Designing a minibinder against a bacterial S4 domain protein

Target sequence: MQEYNAFHLRKSKKEIGMKFELNGEFIRLGDLLKAAGLTGTGGEAKQAVQDGLVNVDRKVCTERGHKIRAGQKVQFKDQTIEVVEQAK

Starting binder: SLPTLQELLEDLKDLVIEGASPETIREAMIMIRRVMKSEGTYSEKNFEGLKRIYEYLKSKDKKGALSFIEKNIPSPGLRNYLIHQFSKLQ

Modelled complex:
């Protein structure tokens, strides 16, 4: 399920990264890649994940439905996405 | 822990740009093959394609490399990743 948290993404300046604010308990890996703008389509995200090109917490993850929670980091295309709780 | 395919592909790019020795490039390719097999993403055509792309980078033939990747890397995720990686080169 696509999360509307895409509007709260923030890019880390010096460490080549961005922050993604969760609107719920988790976001699925494929949805996160699309929401972060690192893939154009869900098919593109599926292909990248299935080909072993996406890391979660520095370990390869080939399951695009894998649940990503606050505190986790996702690496793809020279970018690191830090997933955080939504600010109150 | 073992390096990931993404980490190895970035290392290979840097090694080629820095003019690393053929022996160093061969060692990197051996590790890439190992990791691809360990992750279940190995195919002979993908791997042989990676080996050939190195020669285009050595000759600074970016357009040739991108054309080769589009025609000779069958796995779509790997193909798109390599196109992204090499499009950023001068």
């Amino acid at each position: 399920m696509q999360e509307y948290n895409a509007f709260h993404l923030r890019k880390s300046k010096k460490e080549i990264g961005m922050k993604f604010e969760l609107n719920g308990e988790f976001i699925r890996l494929g949805d996160l890649l699309k929401a972060a703008g690192l893939t154009g389509t869900g098919g593109e995200a599926k292909q990248a994940v299935q080909d072993g090109l996406v890391n979660v917490d520095r370990k390869v993850c080939t399951e695009r439905g894998h649940k990503i929670r606050a505190g986790q980091k996702v690496q793809f295309k020279d970018q690191t996405i830090e997933v955080v709780e939504q600010a109150k | 822990s073992l390096p990931t395919l993404q980490e190895l592909l970035e290392d290979l790019k840097d090694l080629v740009i820095e003019g690393a020795s053929p022996e160093t490039i061969r060692e990197a390719m051996i590790m890439i093959r190992r990791v691809m097999k360990s992750e279940g993403t190995y195919s002979e055509k993908n791997f042989e394609g990676l080996k050939r792309i190195y020669e285009y980078l050595k000759s600074k033939d970016k357009k040739g490399a991108l054309s080769f990747i589009e025609k000779n890397i069958p796995s779509p995720g790997l193909r798109n990743y390599l196109i992204h990686q090499f499009s950023k080169l001068q």

All structures and binding effects described here are computed predictions, not measurements.

1. What does Leu8Ala do in the binder's first helix? Predicted affinity falls, so the starting design stays. Neither side chain makes steady contact with the target, but binder Leu78 loses its packing against target Leu53, as does binder Tyr81 against target Phe76. Trimming the leucine may shift how this design sits.

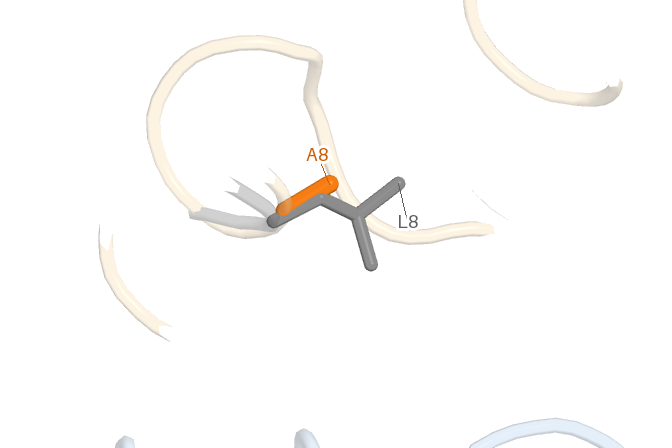
Leu8Ala in overlaid binders, with the old side chain gray and the new one orange; target residues, blue in close-ups, are too distant to appear here. In every panel, a dashed line is a polar contact in that particular model; the text goes by what most predictions agree on, which may be fewer bonds.

2. Does Ser59Ala, in helix 3, make a difference? Predicted affinity is essentially unchanged, and the mutant is set aside. Neither residue has a lasting target contact, so removing the hydroxyl seems to cost the interface little.

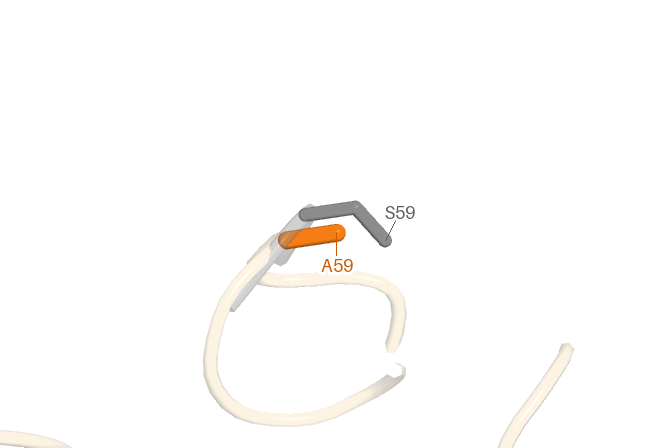
Ser59Ala in overlaid binders, with no target residue nearby.

3. How does Tyr56Leu fare in the same helix? It is predicted to stabilize the complex, giving a new best design so far. Neither residue steadily touches the target, so the smaller side chain probably acts through the binder's own packing. Binder Pro3 now meets target Leu9, and binder Asp11 hydrogen-bonds to target Tyr4. Binder Gln6 trades hydrogen bonds to the backbone of target Leu53 and Gln75 for one to target Asn55.

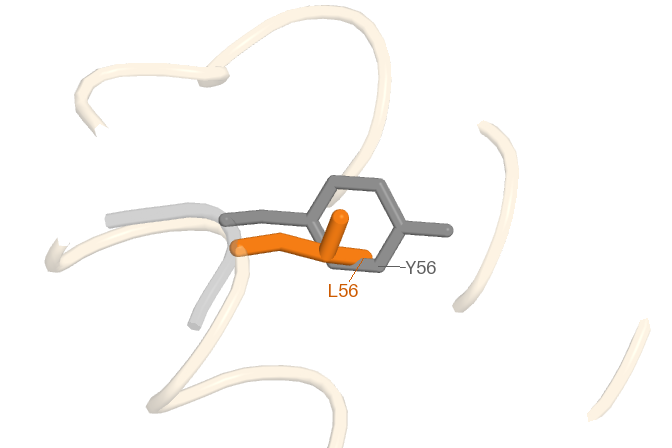
Tyr56Leu in overlaid binders, with no target residue in range.

4. What follows from Tyr81Gln in helix 5? Predicted affinity falls sharply, and tyrosine stays. Its ring lies against target Leu53, Phe76 and Lys77, whereas the mutant cannot be placed reliably on the target. A flexible, polar glutamine is probably a poor stand-in for a broad ring on this largely nonpolar patch.

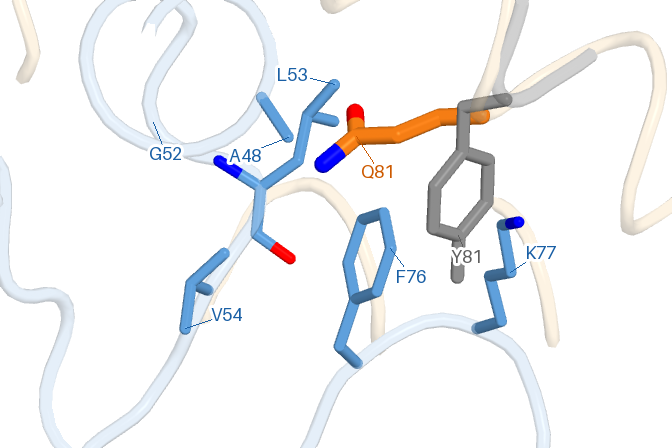
Tyr81Gln laid onto the earlier pose, near target Leu53, Phe76 and Lys77.

5. What happens with Asp11Met in helix 1? It is expected to reduce affinity and is dropped. Aspartate hydrogen-bonds to target Tyr4 and touches His8 and Leu9, while methionine meets only target Phe7. Other contacts go too, including a salt bridge from binder Glu7 to target Arg58, suggesting that the longer, nonpolar side chain unsettles the helix's placement.

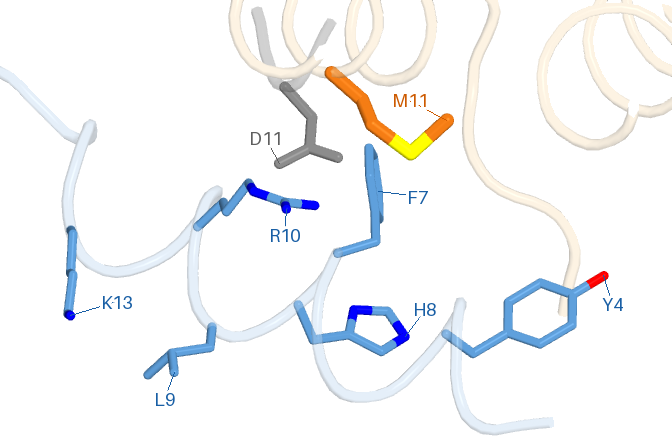
Asp11Met beside target Tyr4, Phe7, His8 and Leu9.

6. How do Thr41Val, in a loop, and His84Trp, in helix 5, perform together? The pair is predicted to boost binding, and both are carried forward. Valine rests against target Asp51 as threonine does, while tryptophan's larger ring extends histidine's contact with target Lys77 to Asp78. Binder Gln6 shifts from target Asn55 toward Leu53 and Phe76, and binder Leu78 and Tyr81 lose some packing. Neither substitution can be credited separately.

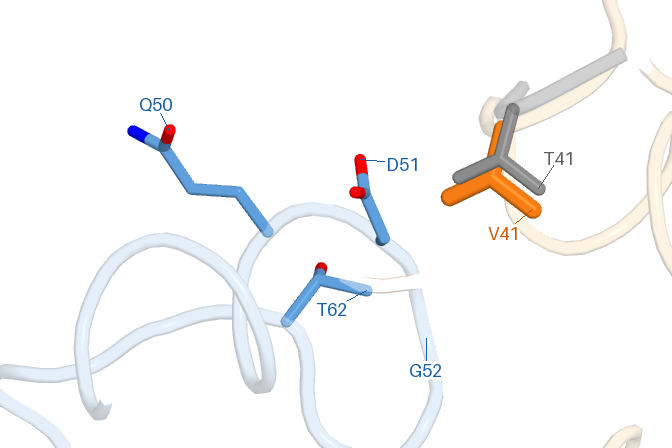
Thr41Val with target Gln50, Asp51, Gly52 and Thr62.

7. What comes of removing a charge from helix 2 with Glu39Gln? The substitution is computed to be neutral, so glutamate stays. These similarly sized side chains both lean on target Val60, a contact that apparently does not need the charge.

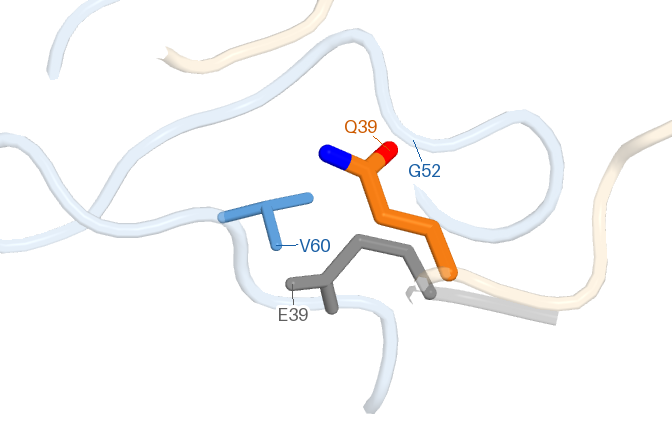
Glu39Gln near target Gly52 and Val60.

8. What about Pro3Phe, in the opening loop, with Leu78Arg in helix 5? Together they are predicted to diminish binding greatly, and neither is kept. Unlike proline, phenylalanine settles against target Tyr4 and Ala6. Arginine retains leucine's backbone hydrogen bond to target Asp51 and adds a bond to that residue's backbone. Binder Thr4 loses contact with target Lys59 and Val60, but the contacts do not readily explain so large a decline.

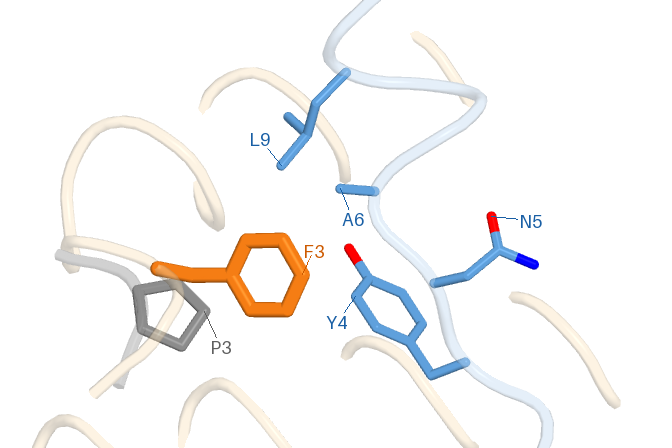
Pro3Phe with target Tyr4, Asn5, Ala6 and Leu9.

9. How does Leu78Glu behave on its own? It is computed to be strongly unfavorable, and leucine stays. Leucine's backbone hydrogen-bonds to target Asp51, whereas the mutant has no dependable bound arrangement. A charge may be poorly tolerated beside the target's nonpolar Leu53, and a negative one could also repel Asp51.

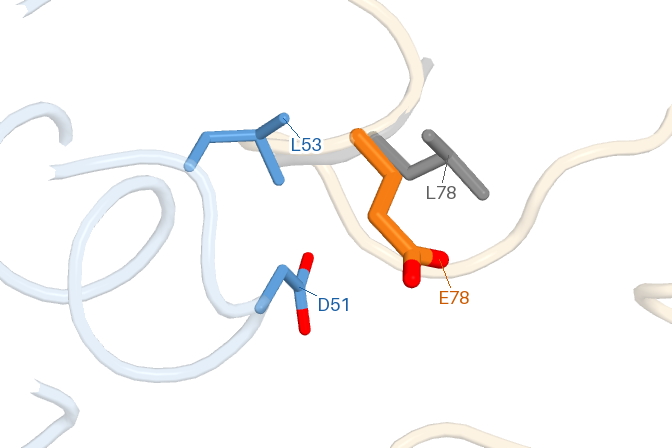
Leu78Glu laid onto the earlier pose, beside target Asp51 and Leu53.

10. What does shortening a side chain with Glu39Asp do? Predicted affinity rises, and this mutant becomes the best design so far. Aspartate still touches target Val60. Binder Asp11 gains contact with target Phe7, while binder Thr4 and Gln6 lose some packing. Since glutamine makes little difference at position 39, length may matter more than charge.

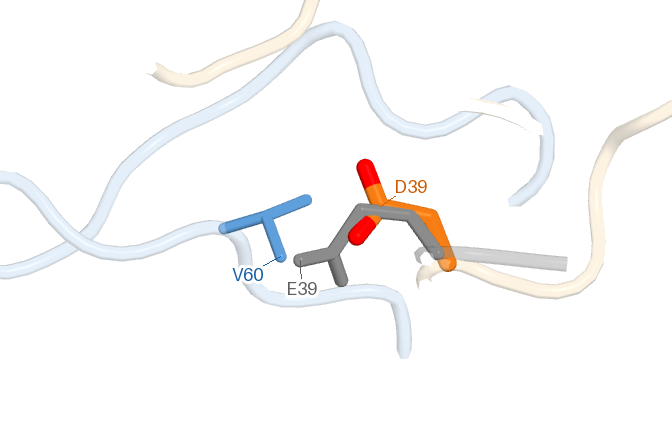
Glu39Asp next to target Val60.

11. What if Leu5Ala, in helix 1, accompanies Leu78Arg? The pair is predicted to destabilize the complex severely and is discarded. Binder Leu5 normally nestles against target Leu53, and binder Leu78 bonds through its backbone to target Asp51, but the mutant's placement is too uncertain to read. Lost nonpolar packing, the new charge or both could be responsible.

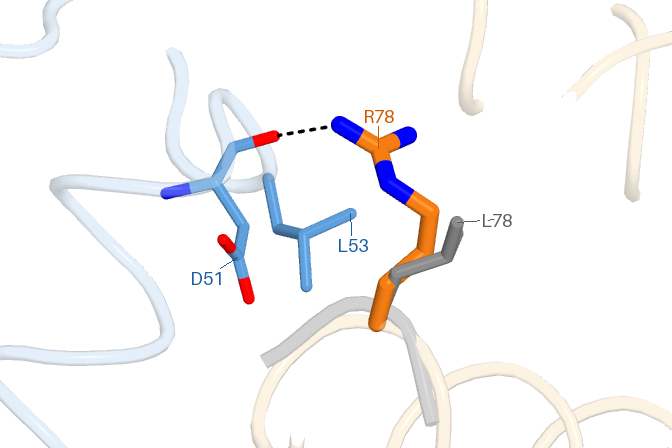
Leu78Arg with target Asp51 and Leu53.

12. How does helix 1 respond to Gln6Phe? Predicted affinity falls, so the mutant is not kept. Glutamine hydrogen-bonds to the backbone of target Leu53 and Lys77 and touches Phe76, whereas phenylalanine simply rests against target Gln75 and Lys77. Although binder Glu18 gains a salt bridge to target Lys11, the result suggests that position 6 suits a side chain able to hydrogen-bond.

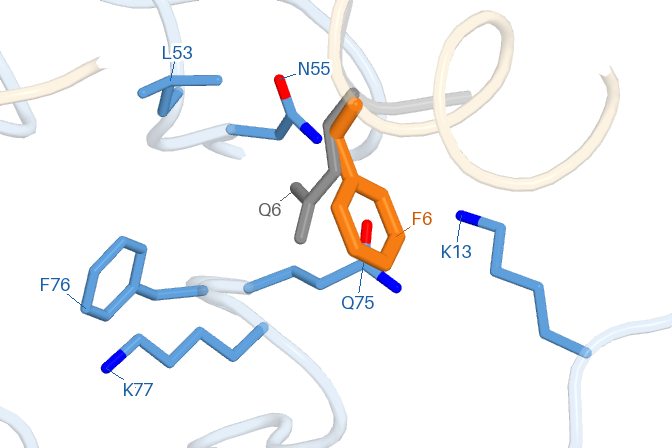
Gln6Phe among target Leu53, Asn55, Gln75, Phe76 and Lys77.

13. What results from combining Gln6Ser, Leu8Ala and Glu18Gln in helix 1 with Ile53Ala in helix 3? The set is expected to enhance affinity, and all four are carried forward. Serine replaces glutamine's contacts with a hydrogen bond to target Asn55. Binder Leu8 by now lies against target Tyr4, which alanine only grazes. Binder Gln18 just brushes target Phe7, and binder position 53 has no steady contact before or after. Binder Asp11 and Asp14 gain packing against target His8 and Phe7, respectively. No single substitution earns the credit, and Leu8Ala, unfavorable alone in the starting design, may be either helpful here or outweighed.

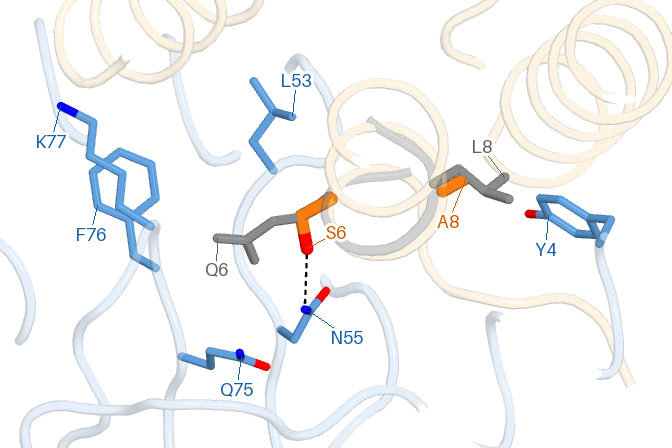
Gln6Ser and Leu8Ala with target residues including Tyr4, Leu53 and Asn55.

14. Does Glu27Trp, in helix 2, change anything? Predicted affinity holds about level, and glutamate stays. It touches target Met1 and hydrogen-bonds to its backbone, while tryptophan finds no steady partner. Binder Asp11 also loses contact with target Tyr4 and His8, so these interactions appear dispensable.

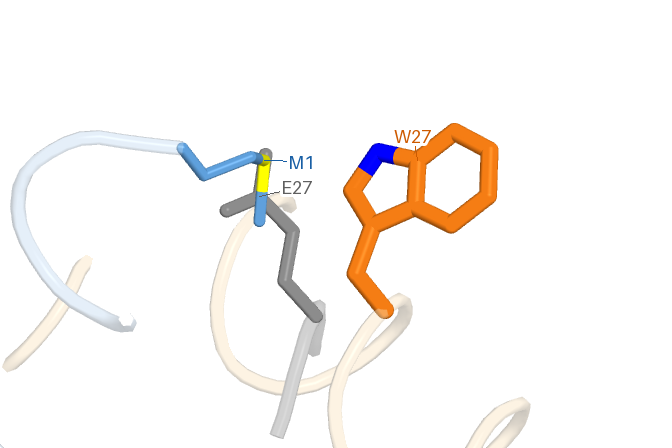
Glu27Trp near target Met1.

15. What is the effect of Asp11Ala? It is computed to be roughly neutral and is not adopted. Aspartate here touches target Tyr4, hydrogen-bonds to His8 and forms a salt bridge with Lys11, while alanine only meets target Leu9. Polar contacts compete with water and may yield little net gain. Methionine's earlier penalty may therefore reflect its bulk or the different background.

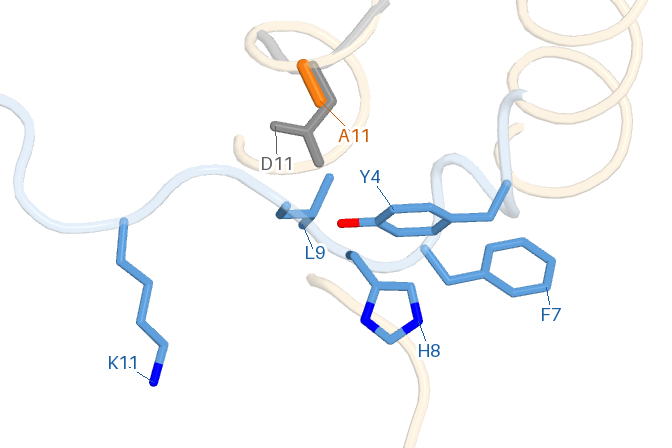
Asp11Ala with target Tyr4, Phe7, His8, Leu9 and Lys11.

16. How does Ala28Ile fare in helix 2? Predicted binding hardly moves, and alanine stays. It sits against target Tyr4, whereas the larger isoleucine makes no consistent target contact, suggesting that this packing contributes little.

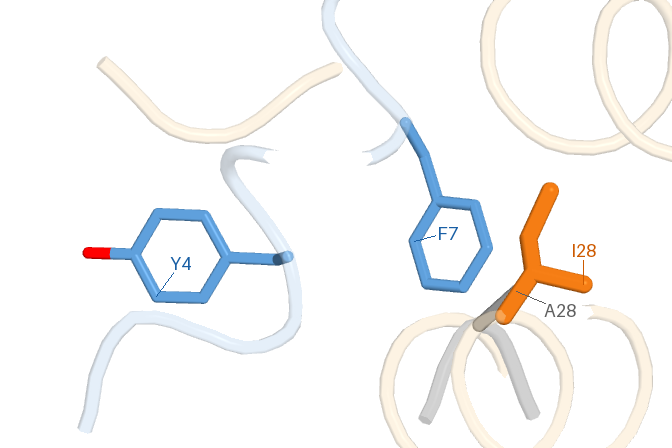
Ala28Ile near target Tyr4 and Phe7.

The best design overall is mutant 13, which carries Gln6Ser, Leu8Ala, Glu18Gln, Glu39Asp, Thr41Val, Ile53Ala, Tyr56Leu and His84Trp. Its interface is modelled with confidence, and its predicted binding is far better than that of the starting design.

Final binder: SLPTLSEALEDLKDLVIQGASPETIREAMIMIRRVMKSDGVYSEKNFEGLKRAYELLKSKDKKGALSFIEKNIPSPGLRNYLIWQFSKLQ

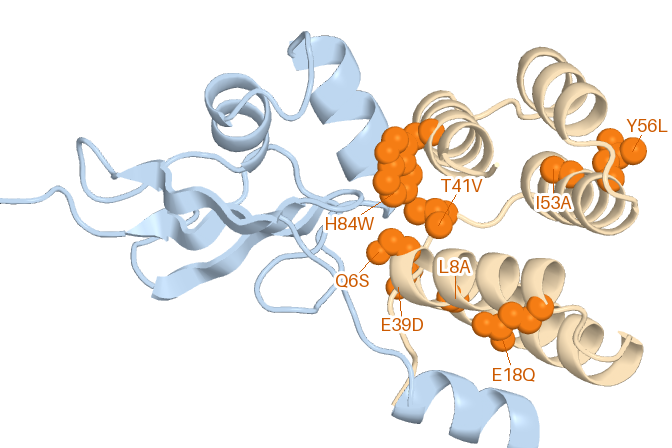
The final complex, with the target pale blue, the binder pale orange and side chains that differ from the start as orange spheres.

The predictions favor a binder that covers target Leu53 and its neighbors. The clearest preferences are for an aromatic Tyr81 against target Leu53 and Lys77, and an uncharged Leu78, whose backbone joins that of binder Gly77 in hydrogen-bonding to target Asp51. Binder Leu5 adds nonpolar packing on target Leu53, though its role is not tested alone.

Around this core, they favor a polar side chain at binder position 6, near target Asn55, and a short Asp39 against target Val60. Binder Val41 and Trp84 are favored as a pair, with the tryptophan spanning target Lys77 and Asp78. Away from the interface, leucine is preferred to tyrosine at binder position 56. Contacts from binder positions 11, 27 and 28 to the target's N-terminal stretch look individually expendable. The binder choices to avoid are glutamine at 81, glutamate and probably arginine at 78, phenylalanine at 6 and methionine at 11.